# Designing a nanobody against antibiotic biosynthesis monooxygenase

How can a binder cover a surface where greasy side chains lie among charged ones? This site on a bacterial antibiotic biosynthesis monooxygenase spans helices and strands, mixing leucine and methionine with aspartate and arginine. Burying hydrocarbon is generally favorable, but burying a charge is costly unless a polar partner replaces the lost water.

Target sequence: MGATDPVVVLAHWHTTDDALDTVLAQIAALRPQSLAEPGCLDYQAFQSVLDPTHLVLVEHYRDAAALDEHLASPHYQELVMGRVRPLLTDRQVELLAPAPTS

Starting nanobody: EVQLVESGGGVVQPGRSLRLSCAASGFTLSYFVSHWVRQAPGKGLEWIGNILLAGTTYYNPSLKSLVTISRDDSTNTLYLQMNSLRAEDTAIYYCAKSDDPVFSSSSLKFFDYWGKGTLVTVSS

This is the structural model for those sequences.
């Protein structure tokens, strides 16, 4: 994967029944601020049908530098690191490349 | 297995420069945020700075003029360049890995892996 290739982030966030509404509120605040970043191409959040406390974020960035800008952003630091992360019981993040086009 | 091994420490005279290395194995540095942290004798941990996935760097404002972080992806090695060293820069220097980016000393609890550290003593 080259440095200029688009990056897809698949983030699994696991929380608790008690914290779920708070985490959902932070995602609602995160999305418009993330989409305002020049390099954030898409930002979607989904909730597992089988486990409502398991959330999946699917994020698209123009390239790795755009992802760096997202991770350093005030909204990521305040909302993700400051508010969401302490409420998670587990977290997995995968970096994916889009499939090649012919 | 994830390992971080710092090297390059030692005794240096005030005013001199020193470059520390952190050799990483078991993971690719450019897929994670990498950090340098130090602990002076009898003091708490102090965040020095980080380098993000694409190579963007951020520094502790109090150290920004003295330090430069770089990464060589071909050798999977992280570097800390320190200039104009002073006695107060005497410390054990650590590299650290986290899934979550750390931008201040208040977030150091999120580091997953730490090296054993390398001692830098600034003395005549």
């Amino acid at each position: 994967m080259g440095a200029t290739d688009p990056v897809v982030v698949l983030a699994h966030w696991h929380t608790t029944d008690d914290a779920l509404d708070t985490v959902l509120a932070q995602i609602a605040a995160l999305r418009p601020q993330s989409l305002a970043e020049p390099g954030c191409l898409d930002y979607q959040a989904f909730q597992s049908v089988l486990d409502p406390t398991h959330l999946v974020l699917v994020e698209h960035y123009r390239d790795a530098a755009a992802l760096d800008e997202h991770l350093a952003s005030p909204h990521y630091q305040e909302l993700v690191m400051g508010r969401v992360r302490p409420l998670l019981t587990d977290r997995q993040v995968e970096l994916l490349a889009p499939a090649p086009t012919s | 297995e994830v390992q971080l091994v710092e090297s390059g420490g030692g005794v240096v005279q005030p005013g001199r420069s020193l470059r520390l290395s952190c050799a990483a194995s078991g993971f690719t540095l450019s897929y994670f945020v990498s950090h340098w942290v130090r602990q002076a004798p009898g003091k708490g941990l102090e965040w020095i700075g980080n380098i993000l996935l694409a190579g963007t760097t951020y520094y502790n404002p109090s150290l920004k003029s003295l330090v430069t972080i770089s990464r060589d992806d071909s050798t999977n090695t992280l570097y800390l360049q320190m200039n104009s060293l002073r006695a107060e820069d005497t410390a054990i220097y650590y590299c650290a890995k986290s899934d979550d980016p750390v931008f201040s000393s208040s977030s150091l609890k999120f580091f997953d892996y730490w090296g054993k550290g390398t001692l830098v003593t600034v003395s005549s």

All structures and outcomes here are computed from models of the interface rather than measured. Numbering is sequential along each chain and follows no antibody scheme. Each variant mutates the binding loops (CDRs) of the best design so far.

## Alanine 54 to arginine, phenylalanine 110 to tyrosine

In CDR2, Ala54 touches target Ala64 and Ala65, and its backbone hydrogen-bonds to target Asp68. In CDR3, Phe110 meets target Met81 and Arg85. What do larger, more polar replacements do?

Prediction: Predicted binding is far weaker, with no reliable pose. Arginine may crowd the helix, though neither mutation is tested alone.

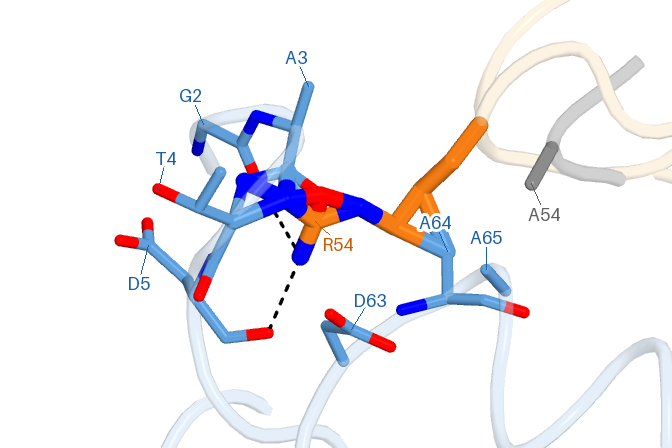
Alanine 54 to arginine near target Ala64 and Ala65, with the old side chain gray, the new orange and target residues blue. Only one of the repeated predictions is pictured each time, with dashes for its possible hydrogen bonds; the discussion ignores those that don't recur across predictions.

## Leucine 52 to threonine, alanine 54 to glycine

Binder Leu52 rests against target Asp68, and Ala54 against target Ala64 and Ala65. What happens when both shrink?

Prediction: The calculation strongly disfavors this variant and cannot place it confidently. Lost nonpolar surface and a floppier loop are plausible causes.

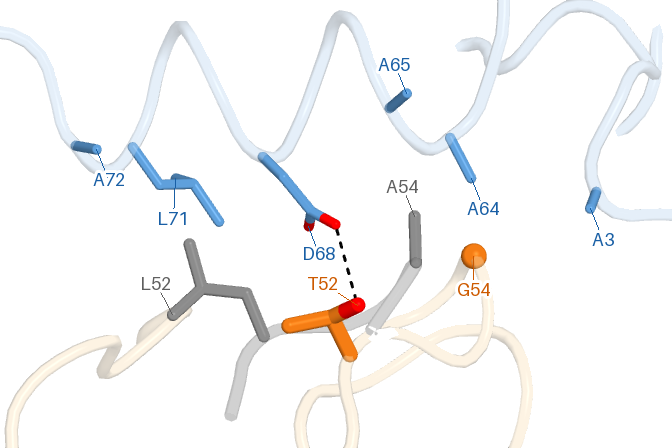
Leucine 52 to threonine and alanine 54 to glycine near target Ala64, Ala65 and Asp68.

## Leucine 52 to isoleucine, aspartate 100 to leucine

Leu52 contacts target Asp68, while Asp100 in CDR3 touches target Met81 and forms salt bridges with target Arg85 and Arg91. How do isoleucine and leucine compare?

Prediction: Predicted affinity is much lower, and no dependable pose emerges. Leucine cannot pair with arginine, which may contribute.

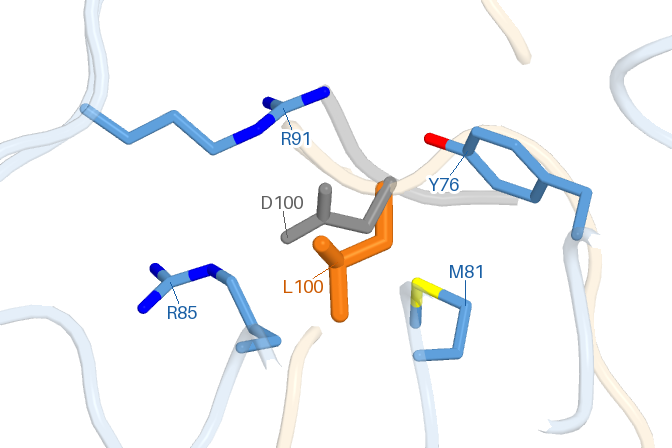
Aspartate 100 to leucine, overlaid on the earlier pose, near target Arg85 and Arg91.

## Tyrosine 31 to proline, phenylalanine 110 to tyrosine

Tyr31 in CDR1 grazes target Leu95, and Phe110 lies against target Met81 and Arg85. What follows from a proline and an added hydroxyl?

Prediction: The variant outperforms the start in silico, and both mutations are kept. Their contacts are unchanged, but binder Thr56 gains a backbone hydrogen bond to target Asp68. Proline may stiffen CDR1. Tyr110 is tolerated here, casting suspicion on Arg54 in the first variant.

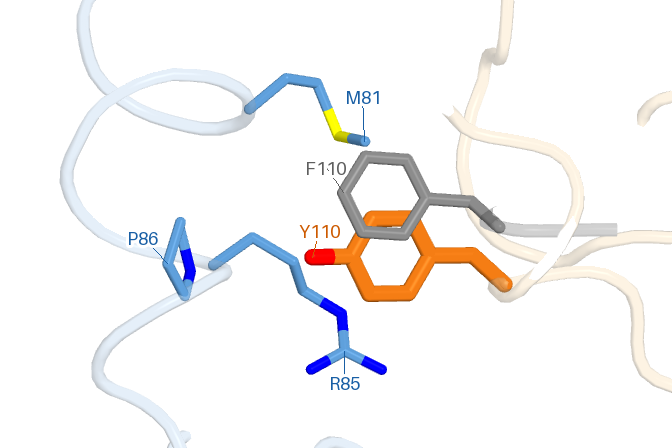
Phenylalanine 110 to tyrosine near target Met81, Arg85 and Pro86.

## Leucine 52 to arginine, leucine 53 to phenylalanine

Leu52 touches target Asp68. Binder Leu53 bonds to that aspartate through its backbone and touches target Leu95. Does CDR2 suit a positive charge and a ring?

Prediction: It underperforms badly in silico, without a credible pose. The added bulk may outweigh any attraction to the aspartate.

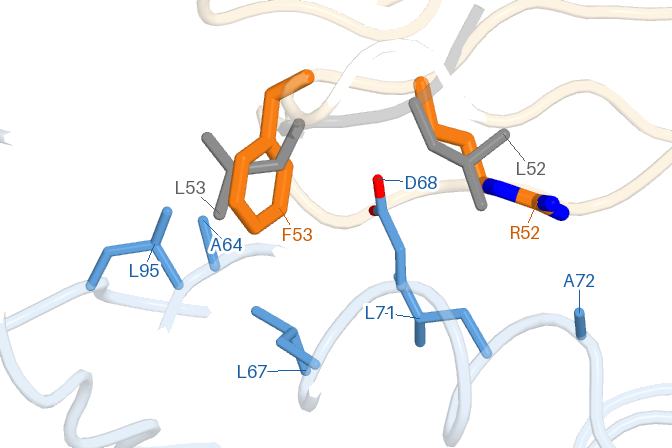
Leucine 52 to arginine and leucine 53 to phenylalanine near target Asp68 and Leu95.

## Valine 102 to phenylalanine, phenylalanine 103 to proline

In CDR3, Val102 has no consistent partner, while Phe103 touches target Ala72 and Gln77. What if the ring moves one position earlier?

Prediction: Predicted binding is stronger, and both mutations carry forward. Phe102 takes over those contacts, and Pro103 makes no lasting ones. The pose shifts, bringing binder Leu29 to target Leu95 and binder Ser30 to target Val93. Binder Asp100 loses its bridge to target Arg91, and Thr56 its backbone bond. Proline may shape the loop to present the ring.

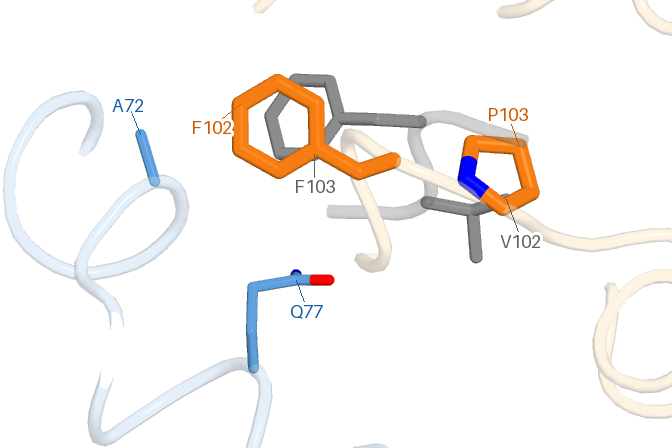
Valine 102 to phenylalanine and phenylalanine 103 to proline near target Ala72 and Gln77, with the old binder overlaid on the new pose.

## Leucine 29 to methionine, proline 101 to methionine

Leu29 in CDR1 meets target Leu95, and Pro101 in CDR3 meets target Leu71. How do flexible methionines fare?

Prediction: The pair is heavily disfavored by the calculation. Met29 touches target Glu94, and Met101 reaches target Ala72 and Gln77. Binder Thr56, Asp99 and Asp100 lose hydrogen bonds, perhaps because proline helps organize the interface.

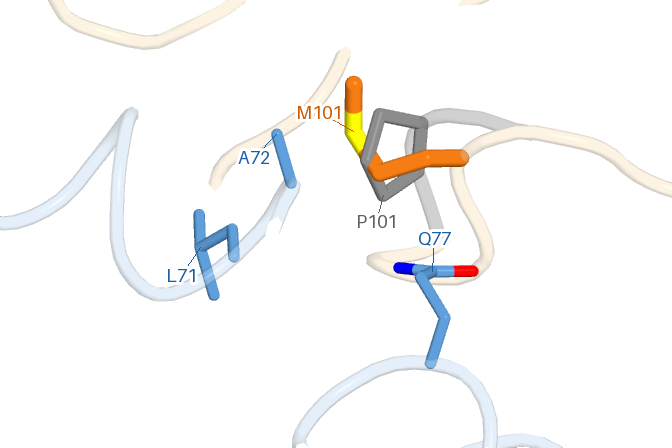
Proline 101 to methionine near target Leu71, Ala72 and Gln77.

## Leucine 53 to phenylalanine, phenylalanine 102 to arginine, aspartate 112 to arginine

Leu53 now contacts target Ala64 and Asp68, and Phe102 target Ala72 and Gln77. Asp112 in CDR3 pairs with target Arg91. What do a new ring and two arginines bring?

Prediction: Predicted affinity is far lower. In a shifted pose, Phe53 reaches target Leu67 and Leu95, Arg102 only brushes target Gln77, and Arg112 pairs with target Asp90. These contacts apparently cannot replace those lost at binder positions 29, 30 and 102.

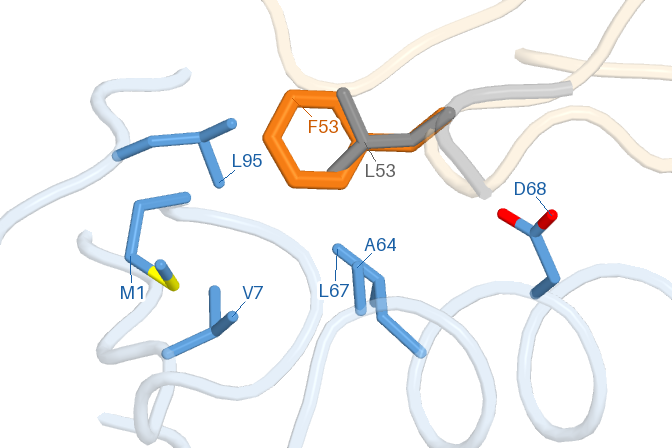
Leucine 53 to phenylalanine near target Leu67, Asp68 and Leu95.

## Leucine 29 to isoleucine, serine 30 to aspartate, leucine 52 to phenylalanine

Leu29 touches target Leu95, Ser30 hydrogen-bonds to the backbone of target Val93, and Leu52 touches target Asp68. What comes of changing all three?

Prediction: Modelled binding is much weaker. Phe52 spreads onto target Leu71 and Ala72, but Ile29 and Asp30 largely disengage, and binder Thr56 and Asp100 lose hydrogen bonds. The extra packing seems too little compensation.

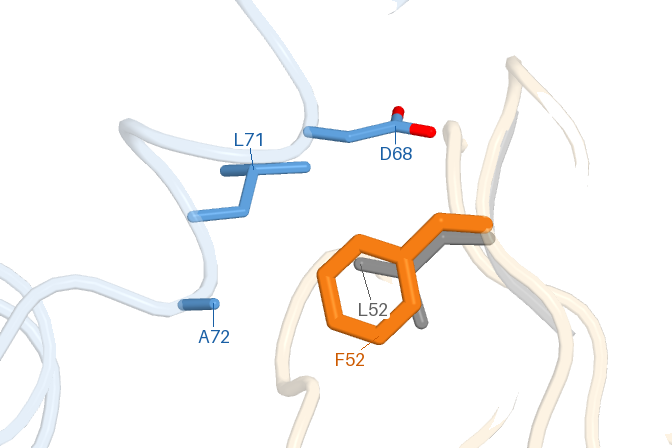
Leucine 52 to phenylalanine near target Asp68, Leu71 and Ala72.

## Leucine 29 to serine, valine 33 to isoleucine, tyrosine 58 to phenylalanine

In CDR1, Leu29 contacts target Leu95 and Val33 skims target Leu71. Tyr58 in CDR2 meets target Ala72. What does redistributing nonpolar surface do?

Prediction: The calculation favors this variant, making it the best design so far. The pose shifts: Ile33 takes over target Leu95, Ser29 meets target Pro100, and Phe58 stays on target Ala72. Binder Pro31 gains target Met1, Leu95 and Leu96, while Ser30 releases target Val93. A better seated CDR1 is plausible, but no single mutation can be credited.

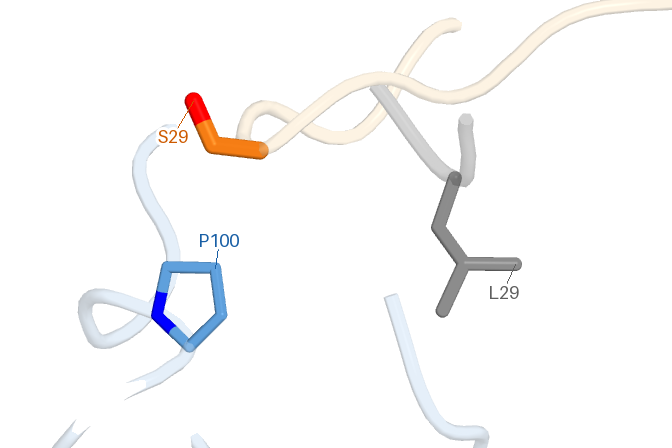
Leucine 29 to serine near target Pro100, with the old binder overlaid on the new pose.

## Phenylalanine 102 to valine, proline 103 to phenylalanine

Phe102 now nestles among target Leu71, Tyr76 and Met81. Its backbone bonds to target Arg85, which binder Pro103 grazes. What if the starting residues return?

Prediction: The reversal sharply underperforms in silico, leaving the pose uncertain. Valine is probably too short to cover this patch.

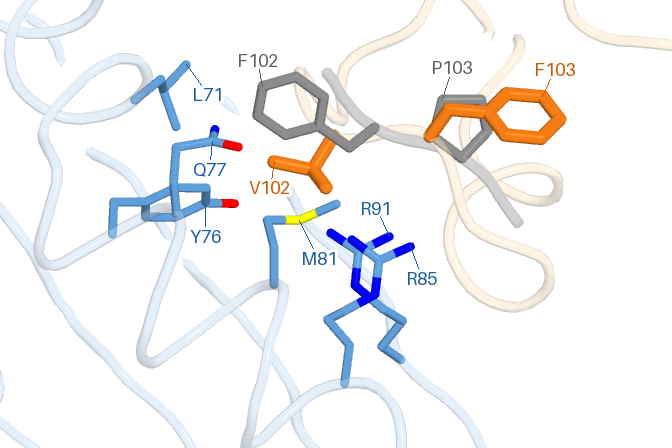
Phenylalanine 102 to valine and proline 103 to phenylalanine, overlaid on the earlier pose, near target Leu71, Tyr76 and Met81.

## Serine 30 to glycine, aspartate 99 to threonine

Ser30 now lacks a regular partner, while Asp99 in CDR3 lies along target Val93, Glu94 and Leu95. How do glycine and threonine compare?

Prediction: Predicted affinity is essentially unchanged, and neither mutation is kept. Gly30 stays unengaged, while Thr99 bonds to the backbone of target Val93 and retains the other two contacts. Packing lost by binder Ser29 and Asp100 may offset that bond.

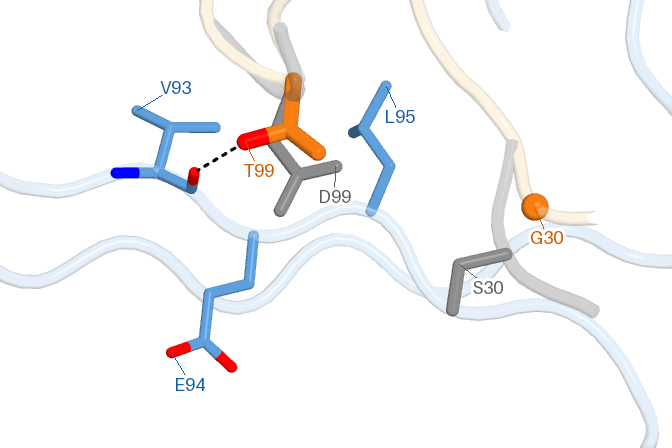
Serine 30 to glycine and aspartate 99 to threonine with target Val93, Glu94 and Leu95.

## Leucine 53 to phenylalanine, aspartate 99 to alanine

The Leu53 side chain touches target Met1, Val7 and Ala64, and Asp99 follows the target strand from Val93 to Leu95. What if one grows and the other shrinks?

Prediction: Computed binding is far weaker. Phe53 switches to target Leu67, Leu71 and Leu95, Ala99 contacts target Arg91 and Val93, and CDR1 loses packing. Every Phe53 variant has fared poorly, suggesting a disruptive ring, though it never appears alone.

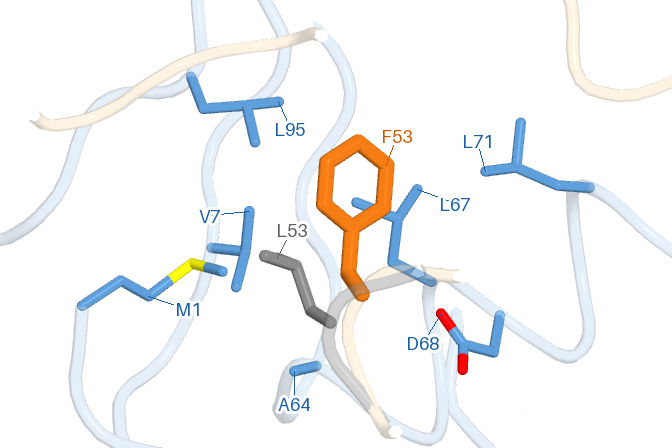
Leucine 53 to phenylalanine near target Leu67, Leu71 and Leu95.

## Serine 29 to glutamine, phenylalanine 102 to aspartate

Ser29 touches target Pro100, and Phe102 covers target Leu71, Tyr76 and Met81 beside Arg85. What do an amide and an acid offer?

Prediction: The calculation strongly disfavors them. Asp102 forms a salt bridge with target Arg85 but abandons Leu71 and Tyr76. Gln29 meets target Met1, and binder Pro31 loses packing. An ion pair seems a poor substitute for buried nonpolar surface.

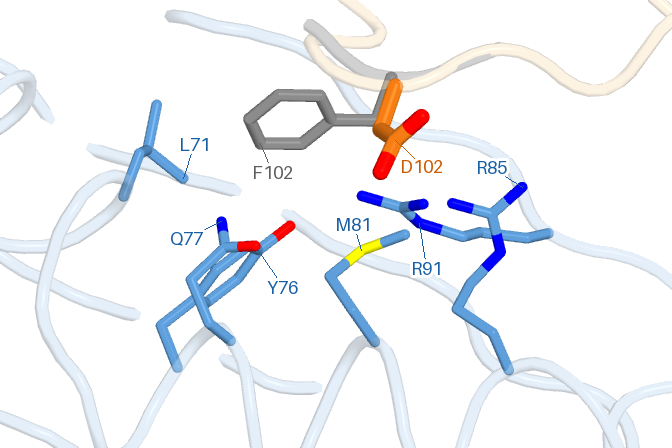
Phenylalanine 102 to aspartate near target Leu71, Tyr76, Met81 and Arg85.

## Aspartate 99 to asparagine, aspartate 100 to serine

Asp99 lines the target strand, while Asp100 touches target Val93 and again pairs with target Arg91. What happens when both become neutral?

Prediction: Much lower affinity is predicted. Asn99 retains only target Glu94, and Ser100 disengages. Since neutral Thr99 was tolerated, the lost salt bridge is the likelier cause.

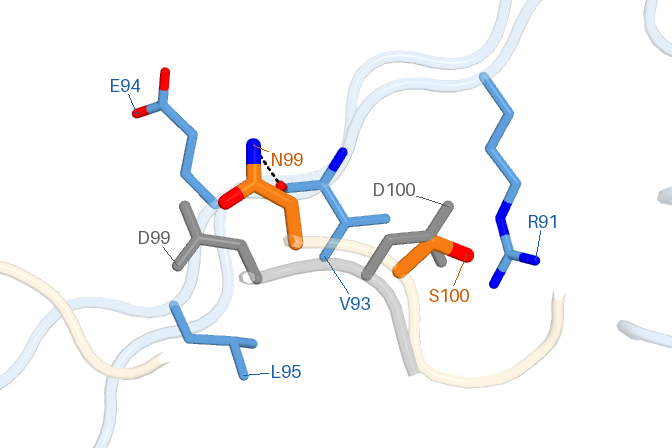
Aspartate 99 to asparagine and aspartate 100 to serine near target Arg91, Val93 and Glu94.

## Leucine 52 to valine, leucine 53 to valine, alanine 54 to valine

These CDR2 residues surround target Asp68, with Leu53 and Ala54 bonding to it through their backbones. How does a run of valines fit?

Prediction: The variant greatly underperforms in silico and has no trustworthy pose. Branching next to the backbone may distort the loop.

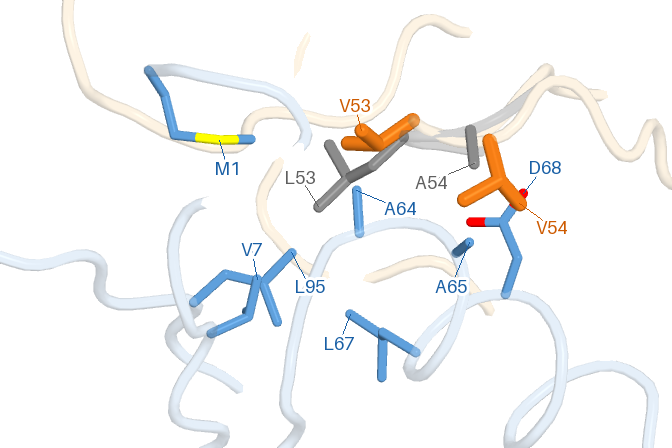
Leucine 53 to valine and alanine 54 to valine, overlaid on the earlier pose, near target Ala64 and Asp68.

## What this target wants from a binder

The overall best design carries Ser29, Pro31, Ile33, Phe58, Phe102, Pro103 and Tyr110. Its predicted binding is far stronger than the start's, with a confidently modelled interface.

Final sequence: EVQLVESGGGVVQPGRSLRLSCAASGFTSSPFISHWVRQAPGKGLEWIGNILLAGTTFYNPSLKSLVTISRDDSTNTLYLQMNSLRAEDTAIYYCAKSDDPFPSSSSLKYFDYWGKGTLVTVSS

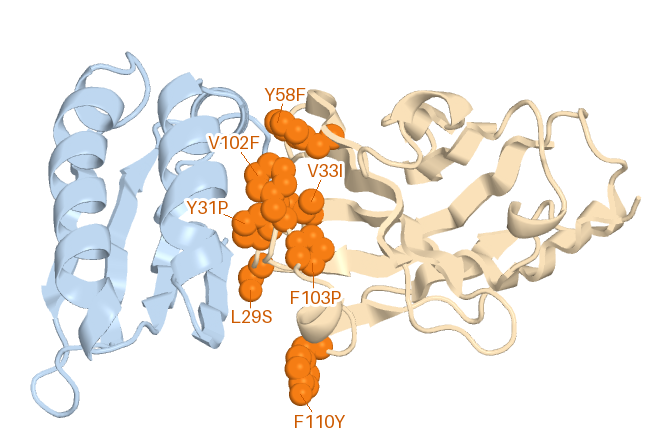
The final complex, with the target pale blue, the binder pale orange and mutated side chains as orange spheres.

The predictions favor a CDR2 that holds target Asp68 through the backbone of binder residues 53 to 56 and the Thr56 hydroxyl, with leucines at 52 and 53 and a small alanine at 54. In CDR3, they favor Pro101 against target Leu71, an aromatic ring at 102 on target Leu71, Tyr76 and Met81, and an acid at 100 facing target Arg91. In CDR1, they favor nonpolar Pro31 and Ile33 over target Leu95.

The calculations disfavor variants that reshape binder positions 52 to 54, put a charge at 102 or remove the acid at 100. Because mutations always come in combination here, these individual preferences remain inferences.